# A nanobody against a bacterial VRR-NUC domain protein

The target was a bacterial VRR-NUC domain-containing protein with this sequence: MPKKKKPLIPLLPEVMDFRLANDERLEKKIQSDIMKYLKSVPYSSFAKIAQGPWSKDGVSDIVGCFYGRSVVMEVKRKTTEPTALQATYLNDNVKARGFSAVVRSVPDAKEVIRRIWFQIRNEI

The starting binder was a 126-residue nanobody (VHH): EVQLVESGGGLVQAGDSLRLSCTASGRISSGADMAWFRQAPGKEREFVSVIDLADGSTDYADSVRGRFSISADSAKNTVYLQMNSLKPEDTAVYYCAVDLFGFLKFKGSEELAQHWGQGTQVTVSS

Here is the predicted structure of the unmutated complex.
């Protein structure tokens, strides 16, 4: 019998996890378009994180800030989920009072920005 | 910061056309939406139309669909509202709005915009 998939570490409820659009393209293309959107977001600074064989596993694909708040985003395809190490990183950022998300499309990334802005708009 | 200036309002007769302009000062991100809202006397401000500056896609309130057309000239930081077949019920102050983050294409709600113009009066007489 084929092996069961590795059990995933549950995401904390504060981690945003969206599937607002049906984007079936390769993850690399989805990530590129999400970065293009995020570069257009004022009052933010985002970078794509290069993953190498010697770097710490689990660091989110996209790391940055929006109005001084930490924001990390893991990019996945529609049918995939964060690995255990990726989920740990997302959860740790939330525990540190940052914002963490799993995004699978540009509309997902827009929703992340929208929810953060609504939470902070009266403070900024 | 971003400032919006509307122009082109006026008094016209039913059936006439009118074109509104809204020019943004400062840089507007390529991912922003620009929109028109309107407020008739004694009513709440309502969504009219939106354009996504990145891909040019548009949306309209049902009450104006087919009669109004939104367009943008990104080189001039200007959005236009072409209003055809005007009716007395189109009488309102028309406001230009900017959504710096691209939210309005999901929901045409006034709380999603961050910057507003002063408004321009459109009066359509019978």
């Amino acid at each position: 019998m084929p092996k069961k998939k590795k059990p995933l570490i549950p995401l904390l409820p504060e981690v945003m996890d969206f599937r607002l659009a049906n984007d079936e393209r390769l993850e690399k293309k989805i990530q590129s378009d999400i970065m293009k959107y995020l570069k257009s977001v004022p009052y933010s600074s985002f970078a794509k994180i290069a993953q190498g064989p010697w770097s710490k596993d689990g660091v989110s694909d996209i790391v940055g800030c929006f109005y001084g708040r930490s924001v990390v985003m893991e990019v996945k395809r529609k049918t995939t989920e964060p690995t255990a190490l990726q989920a740990t990183y997302l959860n740790d950022n939330v525990k540190a009072r940052g914002f963490s998300a799993v995004v699978r499309s540009v509309p997902d990334a827009k929703e992340v920005i929208r929810r953060i802005w609504f939470q902070i708009r009266n403070e900024i | 910061e971003v400032q919006l200036v509307e122009s082109g309002g006026g008094l016209v007769q039913a059936g006439d056309s009118l074109r509104l302009s809204c020019t943004a000062s400062g840089r507007i991100s390529s991912g922003a939406d620009m929109a028109w809202f309107r407020q008739a006397p004694g009513k709440e401000r309502e969504f009219v139309s939106v354009i996504d500056l990145a891909d040019g896609s548009t949306d309209y309130a049902d009450s104006v669909r087919g009669r109004f057309s939104i367009s943008a000239d990104s080189a001039k930081n200007t959005v236009y509202l072409q209003m055809n077949s005007l009716k007395p019920e189109d009488t309102a102050v028309y406001y230009c709005a900017v959504d710096l983050f691209g939210f309005l294409k999901f929901k045409g709600s006034e709380e999603l915009a961050q910057h507003w113009g002063q408004g321009t009066q459109v009066t359509v007489s019978s």

Residues are numbered sequentially along each chain, not by an antibody numbering scheme. All structures, and all verdicts on whether a mutation strengthened, weakened or maintained binding, came from computation rather than experiment.

## The site

The site combined a helical stretch of the target, carrying K110, E111, I113, R114, W117, F118 and R121, with a neighbouring surface formed by K36, Y37, S40, V41, P42, F66 and Y67. It offered aromatic and aliphatic side chains alongside charged ones, most of them positive.

The starting binder engaged it through CDR3, the third of its recognition loops. Binder F101 made a backbone hydrogen bond to target Y37 and lay against a hydrophobic patch of target V41, P42, F66, Y67, I113 and W117. Binder L100 rested on target P42, binder F103 on target I113, R114 and W117, and binder F106 on target K110. Further along, binder E111 and L112 met target F118, and binder Q114 met target W117.

Each variant was made from the best design so far, called the baseline, and compared with it.

## The F118 edge and the flanks of the site

The first variant, D52I/E111D/L112K, was predicted to diminish binding. Binder D52, in CDR2, had made no consistent contact, whereas binder E111 and L112 had both leaned on target F118. The variant could not be placed reliably on the target, so its contacts are unknown. A shorter side chain at 111 may have lost reach, and a lysine at 112 may have been repelled by target R114 and R121, but no single mutation could be blamed. The starting design remained the baseline.

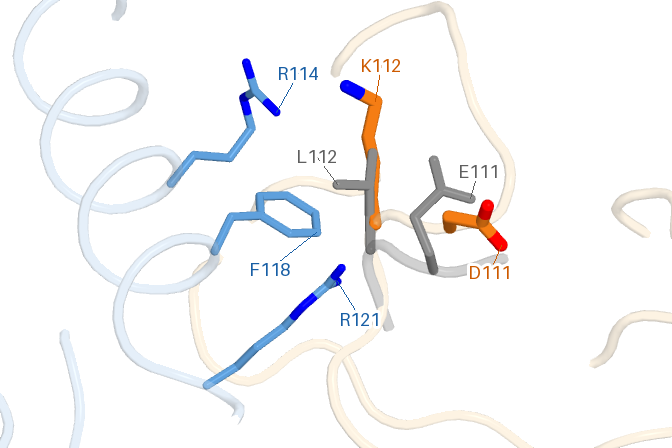
Binder mutations L112K and E111D near target R114, F118 and R121, with old side chains in gray, new ones in orange and target residues in blue. Dashes in these pictures mark polar contacts in a single prediction; the description keeps to bonds found in a majority of the models.

With G31Y/F106D, predicted binding was about the same. In CDR1, binder G31 had only grazed target S40, while the tyrosine lay against target K36, Y37 and S40. At binder position 106, packing against target K110 gave way to a salt bridge with the same lysine. Both changes looked chemically reasonable, but either their effects were small or one offset the other. Neither was carried forward from this variant.

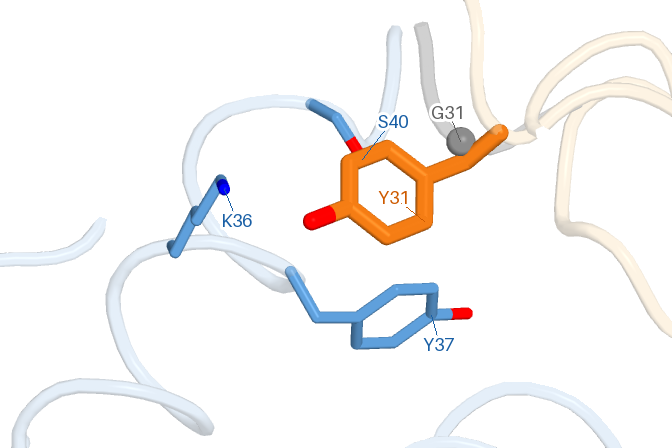
Binder mutation G31Y with target K36, Y37 and S40.

L112E was predicted to boost binding greatly. The leucine had packed against target F118, and the glutamate kept that contact while adding a salt bridge to target R114. Glutamate probably suited this spot because its methylene groups can lie on an aromatic ring while its carboxylate pairs with an adjacent arginine. This reading was also consistent with the weaker variant that had included lysine here. L112E became the baseline.

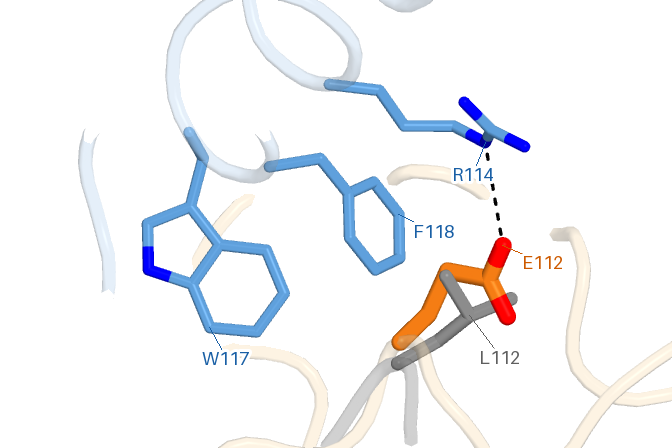
Binder mutation L112E beside target R114, W117 and F118.

F106R was predicted to be harmless, though no real help. In the new baseline, binder F106 no longer held a consistent contact. The arginine formed a salt bridge with target E111, while binder F101 lost its contact with target Y67. An exposed ion pair often gains little over the interactions its partners already have with water, which may explain the flat result. The baseline was unchanged.

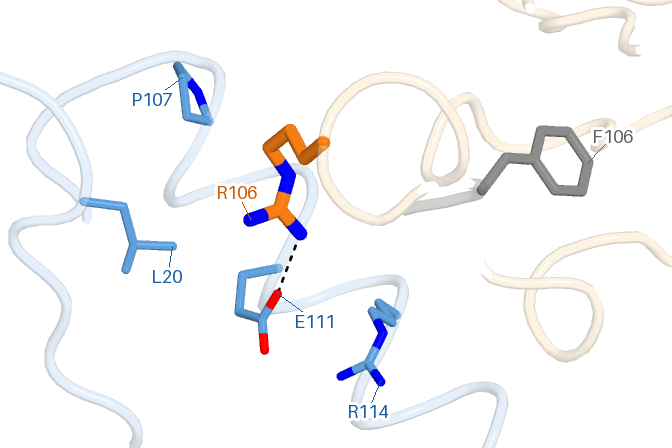
Binder mutation F106R, with the old binder laid onto the new pose, near target L20, P107, E111 and R114.

## CDR1, CDR2 and the hydrophobic patch

Predicted binding was much weaker for S30Q/G31H/F103W. Binder position 30 lost a glancing contact with target S40, but H31 packed against target Y37 and S40 and hydrogen-bonded to the serine. Binder W103 kept the phenylalanine's contacts with target I113, R114 and W117, and added both packing on target K110 and a hydrogen bond to its backbone. Binder F101 again parted from target Y67.

These contacts did not explain so large a loss. The bulky indole may have strained the fit of CDR3, but its effect could not be separated from those of the CDR1 mutations. The variant was discarded.

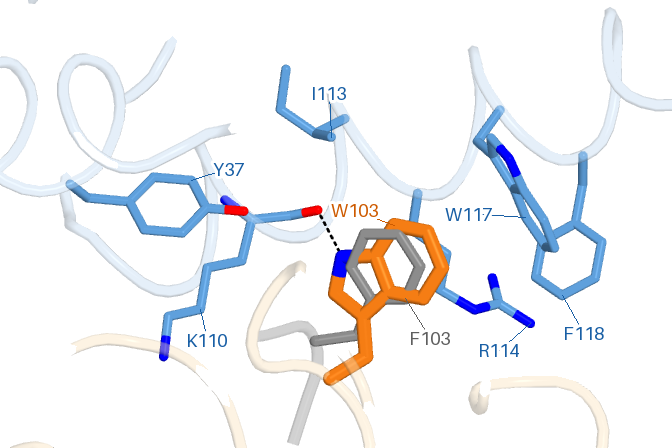
Binder mutation F103W among target Y37, K110, I113, R114, W117 and F118.

D52E left predicted binding essentially unchanged. The binder's aspartate had only brushed target K110, and the longer glutamate found no lasting partner. Elsewhere, binder S29 gained a hydrogen bond to the backbone of target S40, without evident benefit. Position 52 appeared too peripheral for this conservative exchange to matter, and D52 was retained.

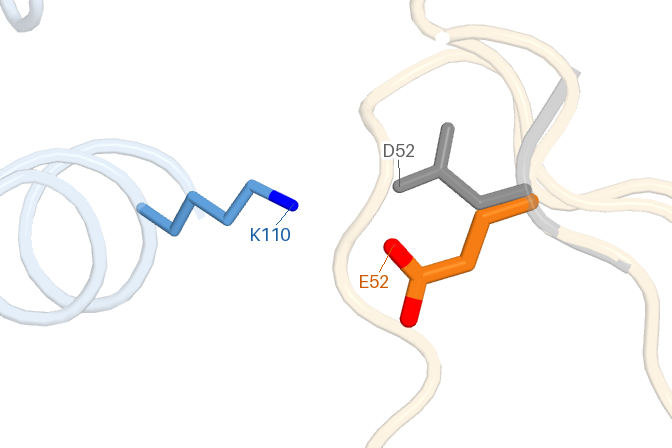
Binder mutation D52E and target K110.

F101I was predicted to be very harmful. The binder's phenylalanine had spanned the hydrophobic patch, from target V41 and P42 to I113 and W117, and with isoleucine no dependable model of the complex emerged. Isoleucine is also hydrophobic, but it is smaller and branches next to the backbone. In this version of CDR3, the broad ring seemed necessary to seat the loop. The baseline kept F101.

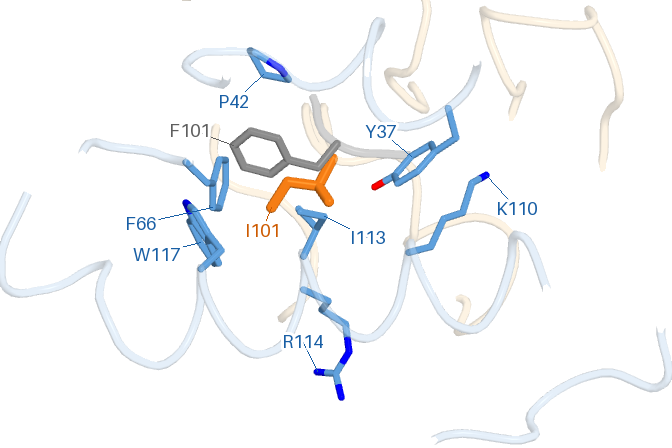
Binder mutation F101I among target Y37, P42, F66, I113 and W117.

G31R was predicted to diminish binding. The arginine packed against target S40, which the glycine had scarcely reached. CDR3 contacts shifted too: binder F106 met target P107, binder K107 formed a salt bridge with target E111, and binder F101 lost target Y67. The contacts gave no clear cause, although a positive charge may have been unwelcome near target K36 and K39. The mutation was dropped.

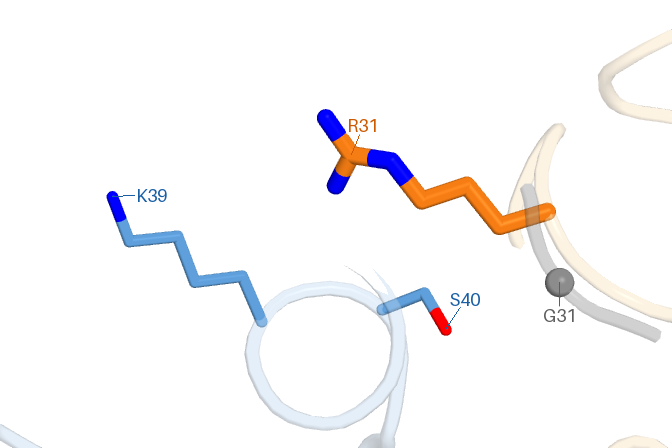
Binder mutation G31R beside target K39 and S40.

## CDR3 along the target helix

For L100P/K105N, predicted binding was far weaker. In the baseline, binder L100 lightly touched target P42, while binder K105 formed a salt bridge with target E111 and lay against target R114. The variant had no trustworthy bound arrangement. Asparagine cannot supply the lysine's charge, and proline restricts the backbone and removes its amide hydrogen, so either mutation could have unsettled the loop. Neither was kept.

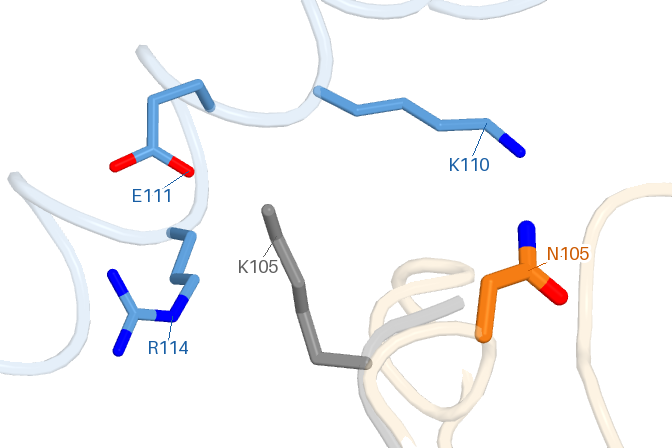
Binder mutation K105N near target K110, E111 and R114.

F103Y was predicted to diminish binding sharply. Binder F103 had rested on target I113, R114 and W117, and the addition of a hydroxyl left the binder's placement uncertain. Possibly there was no room for the extra group, or it was shielded from water without a hydrogen-bonding partner. Together with the tryptophan-containing variant, this suggested that position 103 tolerated enlargement poorly. The baseline stood.

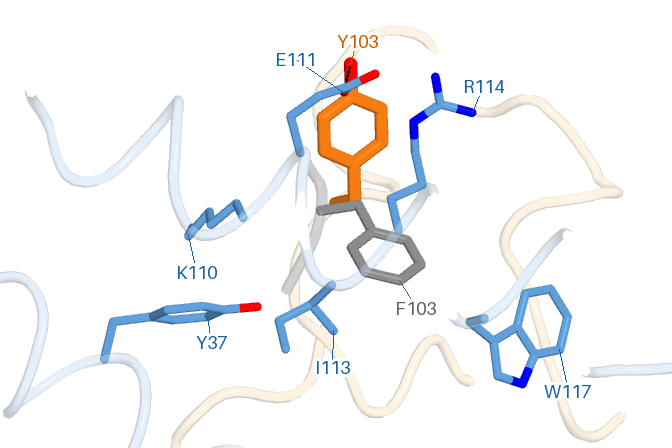
Binder mutation F103Y among target Y37, K110, E111, I113, R114 and W117.

The pair F101I/G102R was predicted to be strongly harmful. Binder F101 had covered the hydrophobic patch, and G102 had made a backbone hydrogen bond to target K110. No new contacts could be assigned with confidence. Arginine might have crowded the loop or been repelled by target K110, but F101I alone had already caused a large loss on this baseline, so little could be concluded about G102R. The pair was set aside.

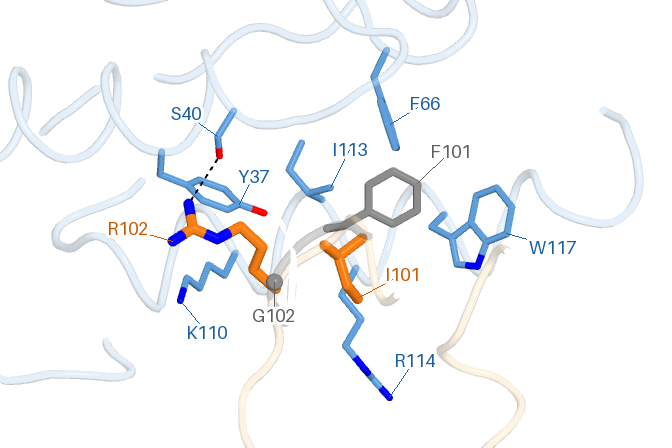
Binder mutations F101I and G102R with target Y37, S40, F66, K110, I113, R114 and W117.

Predicted binding was much stronger with F103T/F106R/K107H. Binder T103 gave up the phenylalanine's contacts with target I113 and W117, and packed against target K110 and R114. Binder H107 hydrogen-bonded to target E111 and lay against target R114, whereas the lysine had lacked a regular partner. Binder R106, replacing an unengaged phenylalanine, only skimmed target L20 and P107. Meanwhile binder L100 settled onto target P42, and binder F101 lost target Y67, a contact that was evidently dispensable.

A smaller residue at 103 may have let the loop resettle along the helix, with histidine offering both a polar edge to the glutamate and a flat face to the arginine. F106R alone had been neutral, which pointed toward the other mutations or their combined action, but neither was isolated. All three entered the baseline, joining L112E.

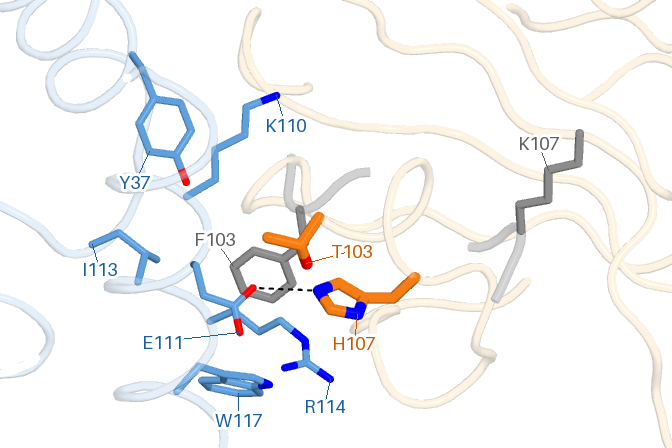
Binder mutations F103T and K107H with target Y37, K110, E111, I113, R114 and W117.

L100V/G102D/R106Y was predicted to diminish binding severely. Binder L100 had packed on target P42, G102 had hydrogen-bonded through its backbone to target K110, and R106 had been marginal. The mutated binder could not be positioned with any certainty. Glycine permits close approaches and backbone angles that other residues resist, so its loss was a plausible cause, though the accompanying mutations may have contributed. The baseline did not change.

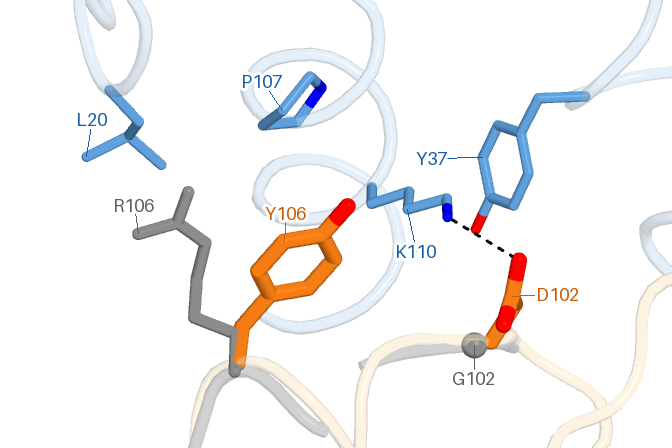
Binder mutations R106Y and G102D near target L20, Y37, P107 and K110.

F101I, now made in the loop carrying T103, R106 and H107, was predicted to be harmless. The isoleucine preserved the backbone hydrogen bond to target Y37 and the packing on target I113 and W117. It lost target V41, P42 and F66 but reached target R114, and binder S29 came to rest against target S40.

A mutation that had been very damaging in one setting was thus tolerated in another, perhaps because the remodelled loop had enough support elsewhere to depend less on the ring. As there was no gain, F101 stayed.

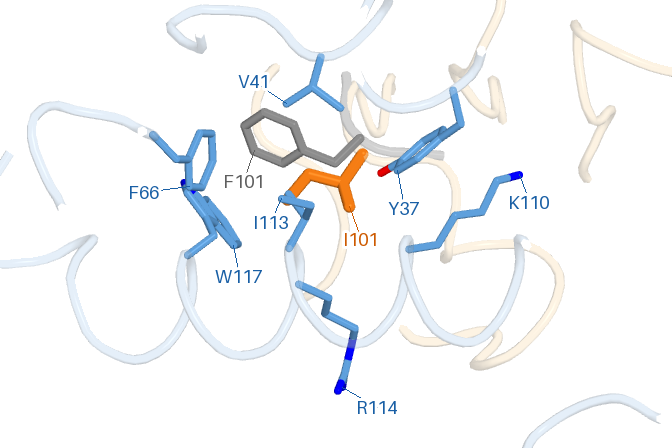
Binder mutation F101I with target Y37, V41, F66, K110, I113, R114 and W117.

## CDR1 beside target S40 and P42

S29P/G31Y was predicted to be helpful. Binder S29 had made only faint contact with target S40 and P42, whereas the proline packed against P42. Binder Y31 again covered target K36, Y37 and S40, where glycine had merely grazed the serine. Because G31Y had brought no net gain alongside F106D, the proline may have helped directly or by steadying CDR1, or F106D may have masked a benefit of the tyrosine. Both mutations were carried forward.

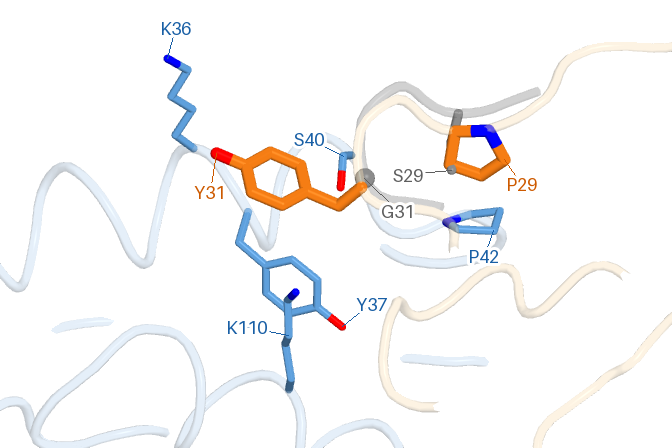
Binder mutations G31Y and S29P with target K36, Y37, S40, P42 and K110.

## The whole interface

The best design overall was S29P/G31Y/F103T/F106R/K107H/L112E. Its predicted binding was much stronger than that of the starting nanobody, and its interface was modelled with confidence.

Its sequence was: EVQLVESGGGLVQAGDSLRLSCTASGRIPSYADMAWFRQAPGKEREFVSVIDLADGSTDYADSVRGRFSISADSAKNTVYLQMNSLKPEDTAVYYCAVDLFGTLKRHGSEEEAQHWGQGTQVTVSS

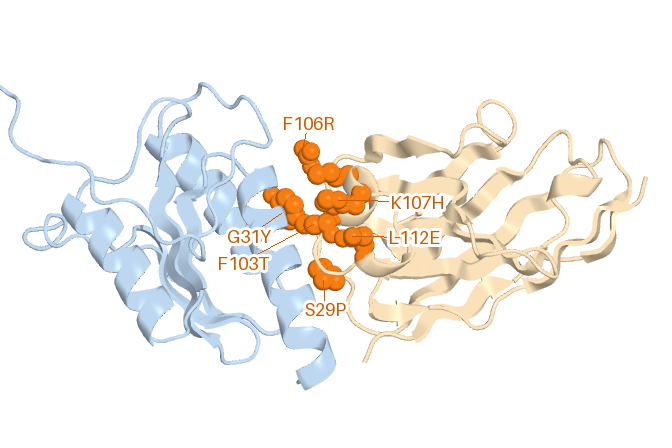
The final complex, with the target in pale blue, the binder in pale orange and the side chains that differ from the start as orange spheres.

The predictions favored a hydrophobic anchor with polar partners along the target helix. Binder F101 supplied the anchor on target V41, P42, F66, I113 and W117, with L100 beside it and backbone hydrogen bonds running from binder F101 and G102 to target Y37 and K110, respectively. Along the helix, the favored combination included a small threonine at binder 103 and a histidine at 107 that engaged target E111 and R114. The clearest single gain came from glutamate at binder 112, pairing with target R114 while lying on F118. Nearby, binder E111 met target F118 and R121, and binder Q114 rested on target W117. In CDR1, proline at 29 and tyrosine at 31 together extended the packing over target K36, Y37, S40 and P42. The single substitutions at binder 52 and 106 mattered little.

The predictions disfavored arginine at binder 31, tyrosine at 103, and isoleucine at 101 unless the surrounding loop had been remodelled. Less certainly, since they appeared only in combinations, they argued against tryptophan at 103, lysine at 112, and replacing L100, G102 or K105. Added contacts alone did not ensure stronger predicted binding: the favored side chains matched the target's local charge and shape and also suited the loop that carried them.